# Side-chain requirements of a minibinder for a bacterial DUF1330 protein

The site considered here, on a bacterial DUF1330 domain-containing protein, poses a problem of mixed chemistry. A target helix presents small and aromatic residues among lysines, while the neighbouring strands offer an arginine, aliphatic side chains and polar backbone groups. A binder must cover the nonpolar surface while compensating any polar groups it removes from water.

Target sequence: MFYVISRVGTYVLGIQSGRCVVVYALNVFNFIEGQENDYKEYSVKAGKIIYGKGGRVISSGWNPIRELRGDIKRRHMIVVEFPSEQVFQEFLDEAEKDDIHRLRENSTADYIWTLYEPWDMREWVKHSK

Starting sequence of the 93-residue minibinder: GVSTDELQAIVNPVLAEVKAENGGEVTPEAIEQFVDRVIALFDSGELTEADVYGIFLMLGNPIFVPNLTQEQRFLFYLVFKEELTAAKARKAQ

The two are predicted to dock like this:
């Protein structure tokens, strides 16, 4: 139990009490040169839906630093957390109604988009021996 | 509604102002001040709920707002979520 010293401390404590069956959407892609503004518009339109349904961007990266294993084929990555697979599907359906997927398709190439379950590595290591 | 460029034009100067007021850093206090200013725009009707979610996205994504740590991005999200929830409850009264 924390004594609240600031609003920030209170917010962190609140999120720790939440429970959800999350899924992770991995996005790895390249921009089509000259079309980055369409991706920015897509991002904001999609973000309004994602955040409104309780999802959020949890990690993002660009400009690969170096190739450690395999070939560098994509220069951008974004991981989006959704409260459930059902919420992810609701996002897809709503984005379809507004035709915002077109903005993504017009601005990106080599797109890999995959939904994952959480992986409890600590429990996995215990049982794998 | 409010375009991506219009949202960016709100985010950038407000972020610069709260940083300047907090020693040039994105401190927890700067984050709270930023959120308070955006919520004021929601309260006044200048921004819709969807617009505020657009700002959530921008603060979580380096394409729009570079040079924040993952901890700062998460803190923006937490503070925004709490304050938007409270603001929506006030408007419903």
């Amino acid at each position: 139990m924390f004594y609240v010293i600031s609003r920030v401390g209170t917010y962190v404590l609140g999120i720790q009490s939440g429970r959800c069956v999350v899924v992770y959407a991995l996005n790895v892609f390249n921009f089509i040169e000259g079309q980055e503004n369409d991706y920015k518009e897509y991002s904001v339109k999609a973000g309004k839906i994602i955040y409104g349904k309780g999802g959020r961007v949890i990690s993002s990266g660009w400009n690969p630093i170096r190739e450690l294993r395999g070939d560098i084929k994509r220069r951008h990555m974004i991981v989006v957390e959704f409260p459930s697979e059902q919420v992810f599907q609701e996002f897809l359906d709503e984005a379809e109604k507004d035709d915002i997927h077109r903005l993504r398709e017009n601005s990106t190439a080599d797109y890999i988009w995959t939904l994952y379950e959480p992986w409890d590595m600590r429990e996995w290591v215990k049982h794998s021996k | 509604g409010v375009s991506t460029d219009e949202l960016q034009a709100i985010v950038n100067p407000v972020l610069a102002e709260v940083k300047a007021e907090n020693g040039g850093e994105v401190t927890p206090e700067a984050i709270e001040q930023f959120v308070d200013r955006v919520i004021a725009l929601f309260d006044s009707g200048e921004l819709t709920e969807a617009d505020v979610y657009g700002i959530f996205l921008m603060l979580g994504n380096p394409i729009f707002v570079p040079n924040l740590t993952q901890e700062q991005r998460f803190l923006f999200y937490l503070v925004f979520k709490e304050e938007l929830t409270a603001a929506k409850a006030r408007k419903a009264q």

All structures and binding outcomes described here are computed, and none has been measured. In the starting complex, binder helix 3 and the loop after it lie along the target helix from Tyr39 to Gly52, while binder helix 4 reaches target Arg56. Each trial edits the parent sequence, meaning the best design so far, and is compared with it. Edited positions always belong to the binder.

## The binding face of helices 3 and 4

Trial 1 combines Phe74 to Ile with Glu82 to Asp, and the predicted affinity declines. Both lie in helix 4, where Phe74 rests against target Arg56 and Glu82 has no persistent partner. The variant cannot be placed reliably on the target. Losing a flat ring beside the arginine may be responsible, although the edits are not separated.

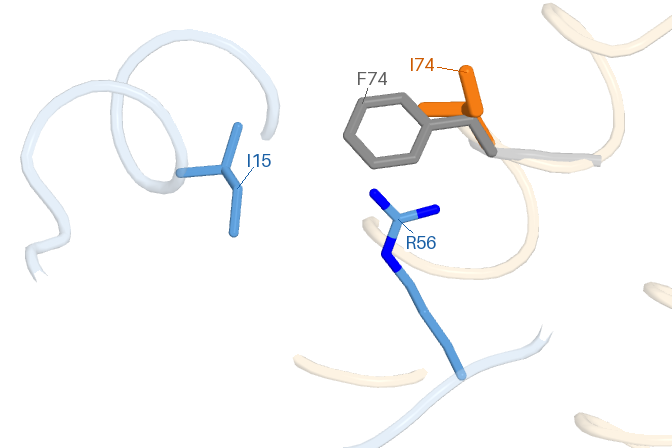
Phe74 to Ile, overlaid on the parent pose, with the old side chain in gray, the new one in orange and target Ile15 and Arg56 in blue. Throughout, dashed lines are the polar contacts of just the one model drawn; only those that persist from model to model count as bonds in the text.

In trial 2, Gly54 to Gln decreases binding according to the structural model. This helix 3 glycine only grazes target Val44 and Lys48, and the variant has no well-defined binding mode. The lack of a side chain plausibly lets the two helices approach closely.

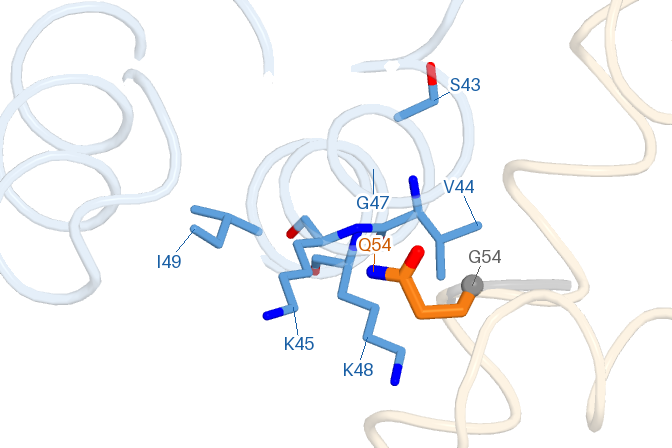
Gly54 to Gln, overlaid on the parent pose beside target Val44, Gly47 and Lys48.

Trial 3 pairs Phe56 to Tyr with Leu75 to Val, which seems to disfavor formation of the modelled complex. Phe56, in helix 3, lies against target Tyr51, whereas Leu75, in helix 4, makes no lasting contact. An added hydroxyl could be costly to bury, but the variant's placement is too uncertain to assign a cause.

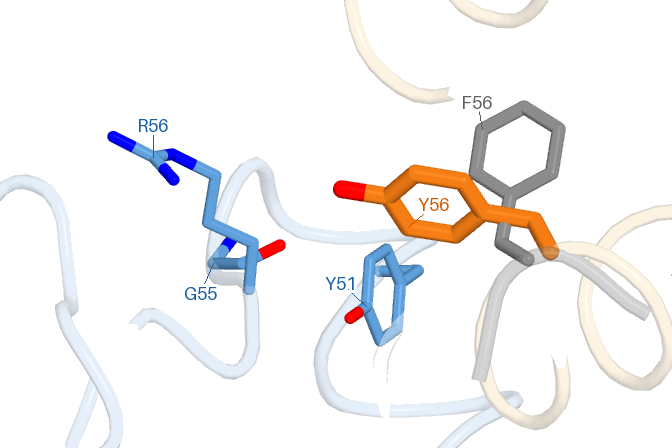
Phe56 to Tyr, overlaid on the parent pose near target Tyr51, Gly55 and Arg56.

The Leu75 to Phe variant of trial 4, modelled with the target, is seemingly no different as a binder. The larger ring reaches target Val8, but this added contact brings no evident benefit, and leucine is retained.

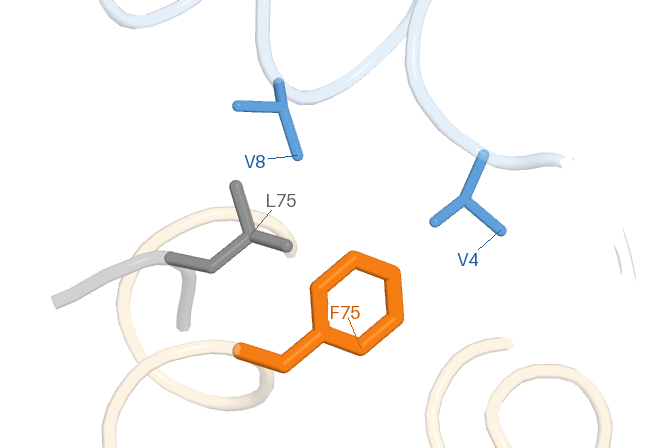
Leu75 to Phe with target Val4 and Val8.

## The binder loop and its flanking helices

In trial 5, Phe64 to Gln lowers the computed affinity. From the loop, Phe64 covers target Lys40, Ser43 and Val44, and with glutamine no dependable pose emerges. A flexible amide is probably a poor replacement for a ring over the valine and the lysine's hydrocarbon stem. The starting design remains the parent sequence.

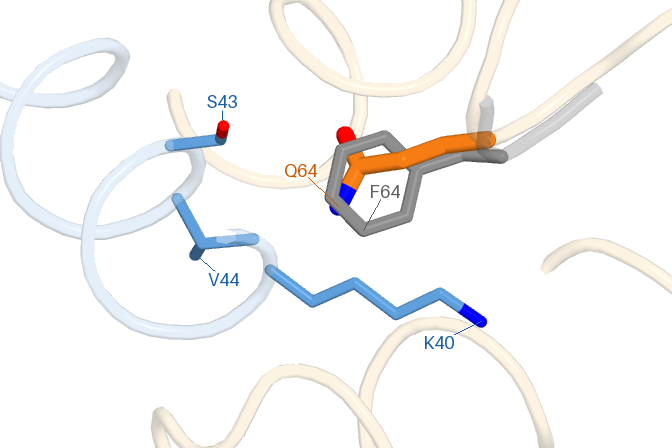
Phe64 to Gln, overlaid on the parent pose against target Lys40, Ser43 and Val44.

Trial 6 introduces Leu57 to Ala and Asn61 to His; predicted binding is greatly enhanced. In helix 3, alanine keeps leucine's contacts with target Gly47 and Tyr51 but gives up Ser43. In the loop, Asn61 only skims target Ser60 and Ile78, whereas histidine nestles against target Tyr39 and Ile78 and hydrogen-bonds to that tyrosine. Binder Gln70 also gains a hydrogen bond to the backbone of target Ile58. The smaller residue may let the helix settle while the imidazole fills a partly polar space, though neither edit can be credited alone. Both are carried forward.

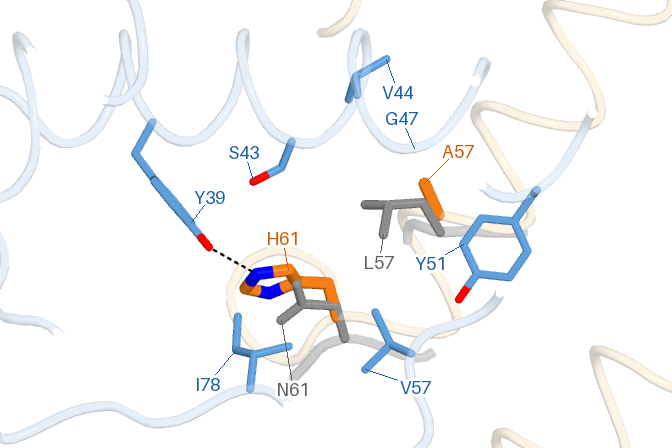
Leu57 to Ala and Asn61 to His among target Tyr39, Ser43, Gly47, Tyr51 and Ile78.

With Phe64 to Trp and Phe74 to Asp in trial 7, the predicted affinity improves. Tryptophan still covers target Lys40 and Val44, and its indole can donate a hydrogen bond, which now forms with Ser43. Asp74 replaces ring packing with a salt bridge to target Arg56, while binder Gln70 loses its backbone hydrogen bond. Either new polar interaction could explain the gain, and both edits enter the parent sequence.

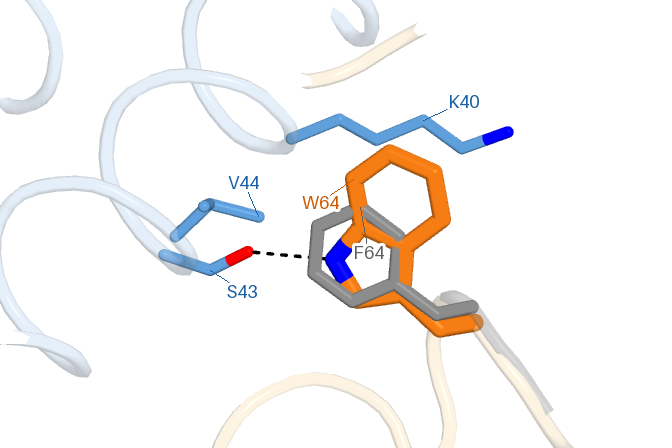
Phe64 to Trp beside target Lys40, Ser43 and Val44, with the earlier binder overlaid on the new pose.

## Along the target helix and adjoining strand

In trial 8, Glu29 to Trp with Gly54 to Val sharply decreases modelled binding. Position 29, in helix 2, has no regular contact in either form. Val54 presses against target Val44 and Lys48, and binder Thr4 loses its hold on target Glu41 and Val44, although binder Gln70 and Tyr77 gain hydrogen bonds to the target backbone. Together with trial 2, this suggests that bulk at position 54 disturbs the seating of the helices.

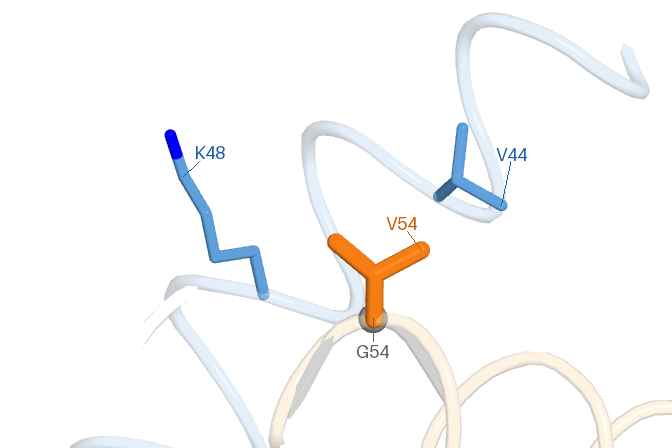
Gly54 to Val with target Val44 and Lys48.

Trial 9, Asp36 to Glu with Gln70 to Asp, seems to disfavor association in the model. Position 36, in helix 2, engages the target steadily in neither form. Gln70, in helix 4, brushes target Val57, Ile58 and Ser59, while aspartate brushes only Ser59. A shorter side chain unable to donate hydrogen bonds may suit this strand less well, but such faint contacts explain little.

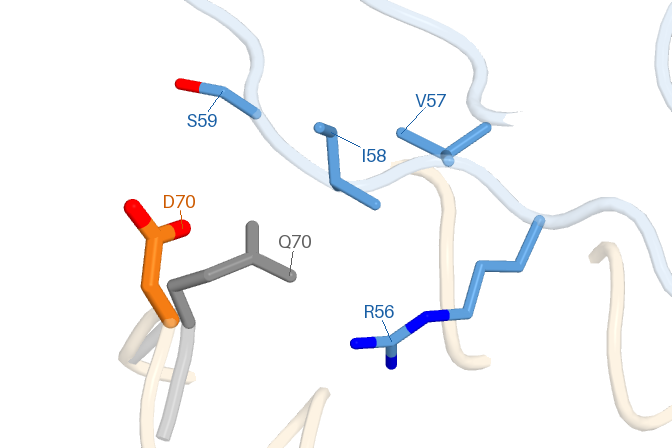
Gln70 to Asp alongside target Arg56, Val57, Ile58 and Ser59.

The trial 10 variant, Thr4 to Asp with Ala50 to Lys, appears a weaker binder when modelled. In helix 1, Asp4 stays against target Val44 but trades threonine's hydrogen bond to Glu41 for a salt bridge with Lys48. In helix 3, Lys50 lies against that same target lysine, which alanine scarcely reaches. Binder His61 and Trp64 also gain contacts, but repulsion between like charges may outweigh these additions. The trial 7 design remains the parent sequence.

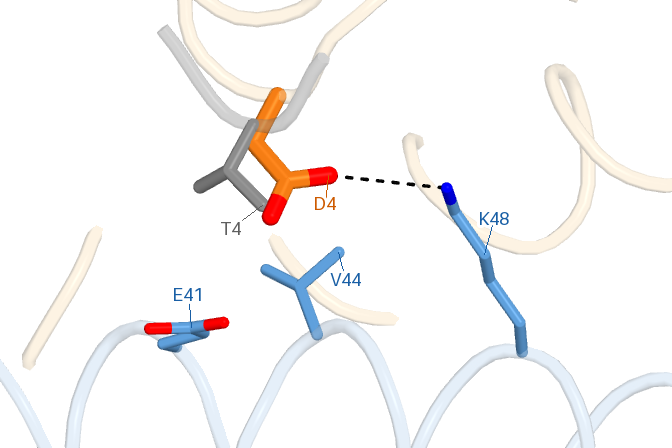
Thr4 to Asp with target Glu41, Val44 and Lys48.

In trial 11, Phe56 to Met raises the computed affinity over that of the parent sequence. Methionine meets target Tyr51 as phenylalanine does, while new hydrogen bonds join binder Gln70 to the backbone of target Val57 and Ile58, and binder Tyr77 to the backbone of target Gly54. A flexible nonpolar side chain may allow helix 4 to sit more favorably against the strand. The edit is kept.

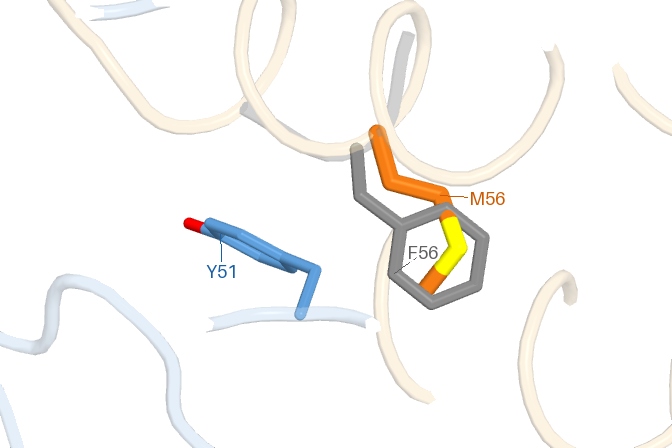
Phe56 to Met beside target Tyr51.

## The target's N-terminal segment and central helix

Trial 12 makes Glu32 to Asp and Glu82 to Asp; predicted binding is preserved. In helix 2, Glu32 lies against target Arg7 and Val8, with a salt bridge to the former and a hydrogen bond to the latter's backbone, all of which aspartate loses. Position 82 leaves target Tyr11 for a glancing contact with Arg7, and binder Pro28, Val79 and Glu83 also lose contacts here. This patch apparently contributes little, and the parent sequence stands.

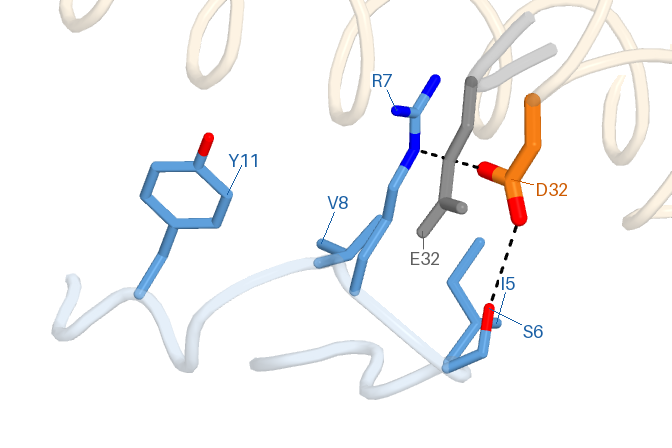
Glu32 to Asp near target Ile5, Arg7, Val8 and Tyr11.

For Trp64 to Phe with Tyr77 to His in trial 13, the predicted affinity holds steady. Phe64 covers target Lys40, Ser43 and Val44, and His77, in helix 4, maintains packing with target Tyr51 and Arg56. Hydrogen bonds to target Ser43, Gly54 and Val57 disappear, suggesting that ring packing matters more at these positions. Neither edit is adopted.

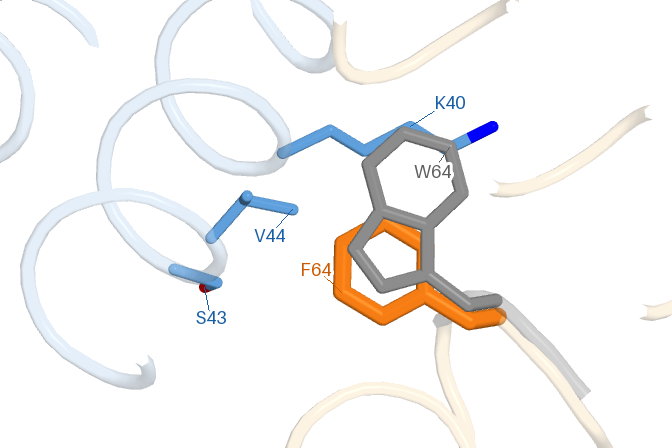
Trp64 to Phe in trial 13, with target Lys40, Ser43 and Val44.

In trial 14, Lys81 to Ser leaves modelled binding essentially unaffected. Neither residue at this helix 4 position has a consistent target partner, and binder Gln70 loses its hydrogen bond to target Ile58 without apparent cost. Lysine stays.

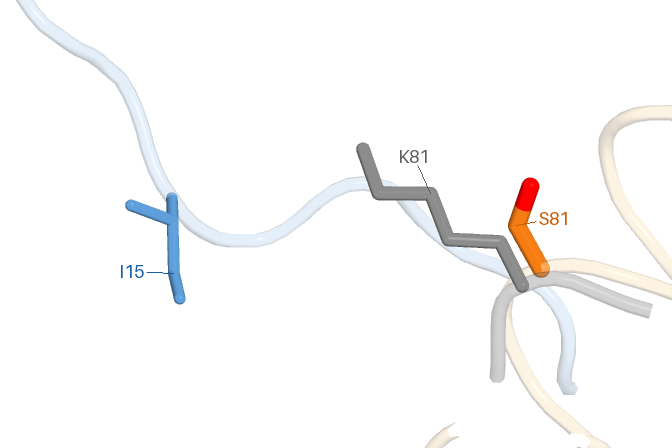
Lys81 to Ser with target Ile15.

Trial 15 combines Ala57 to Asn with Leu78 to Glu, which is predicted to disfavor complex formation strongly. Asn57 retains contact with target Gly47 and Tyr51 and adds hydrogen bonds to Ser43, while Glu78, in helix 4, just reaches target Arg7 where leucine has no settled contact. Binder Asp51 gains a salt bridge to target Lys48, but binder Thr4, Pro28 and Asp36 lose interactions with target Glu41, Val8 and Arg7, respectively. Crowding opposite target Gly47 would agree with trial 6, although the new charge at position 78 may also contribute. Both edits are dropped.

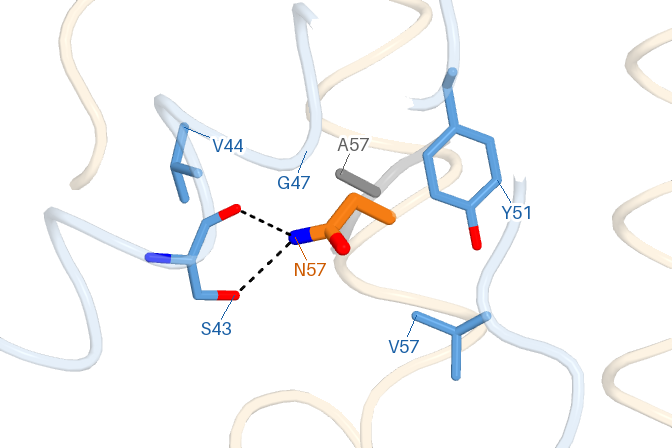
Ala57 to Asn among target Ser43, Val44, Gly47 and Tyr51.

The trial 16 variant carries Trp64 to Phe alone and is modelled as a comparable binder, so tryptophan remains. Phenylalanine covers the same target residues without the hydrogen bond to Ser43. This points to Asp74 as the likelier source of the gain in trial 7, although the comparison now includes Met56.

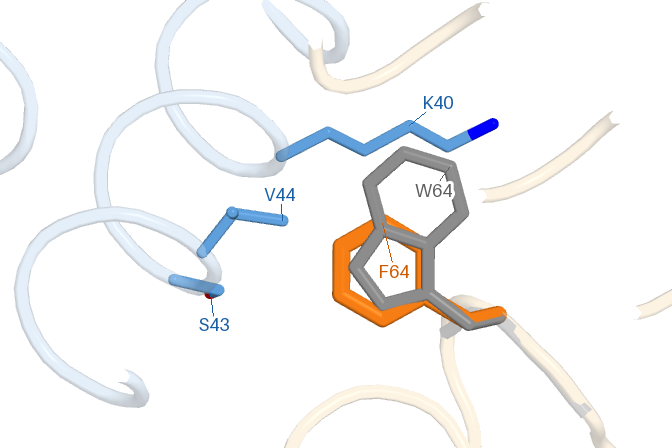
Trp64 to Phe in trial 16, with target Lys40, Ser43 and Val44.

## The interface as a whole

The best design is that of trial 11, which is predicted to bind far better than the starting sequence. It carries Phe56 to Met, Leu57 to Ala, Asn61 to His, Phe64 to Trp and Phe74 to Asp.

Final sequence: GVSTDELQAIVNPVLAEVKAENGGEVTPEAIEQFVDRVIALFDSGELTEADVYGIMAMLGHPIWVPNLTQEQRDLFYLVFKEELTAAKARKAQ

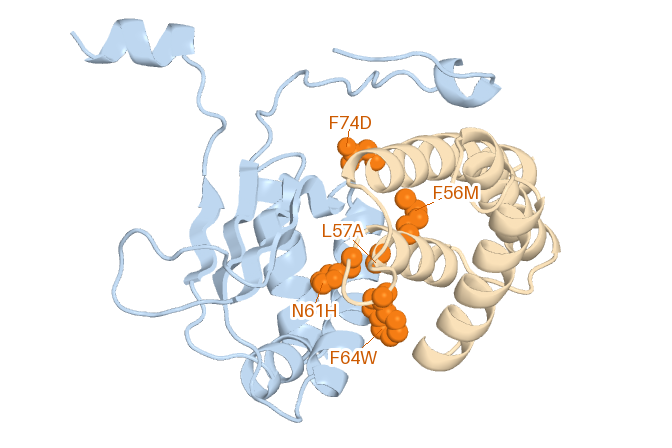
The whole final complex, with the target in pale blue, the binder in pale orange and side chains that differ from the start as orange spheres.

The predictions favor a binder that keeps its residues small against the target helix, with glycine at position 54 and alanine at 57, and places flexible, nonpolar methionine at 56 against target Tyr51. In the binder loop, they favor histidine at 61 beside target Tyr39 and Ile78, tested only together with Ala57, and either phenylalanine or tryptophan at 64 over target Lys40 and Val44. In helix 4, aspartate at 74 appears the preferred partner for target Arg56, with a ring at 77 alongside it. Contacts with the target's N-terminal segment seem more dispensable.

The clearest changes to avoid are added bulk at binder position 54 and glutamine in place of the ring at 64. Paired edits also caution against Tyr56, Asn57, Ile74, Glu78, Lys50 and aspartate at 4 or 70. Overall, the predictions appear to reward a close fit along the target helix more consistently than additional polar contacts.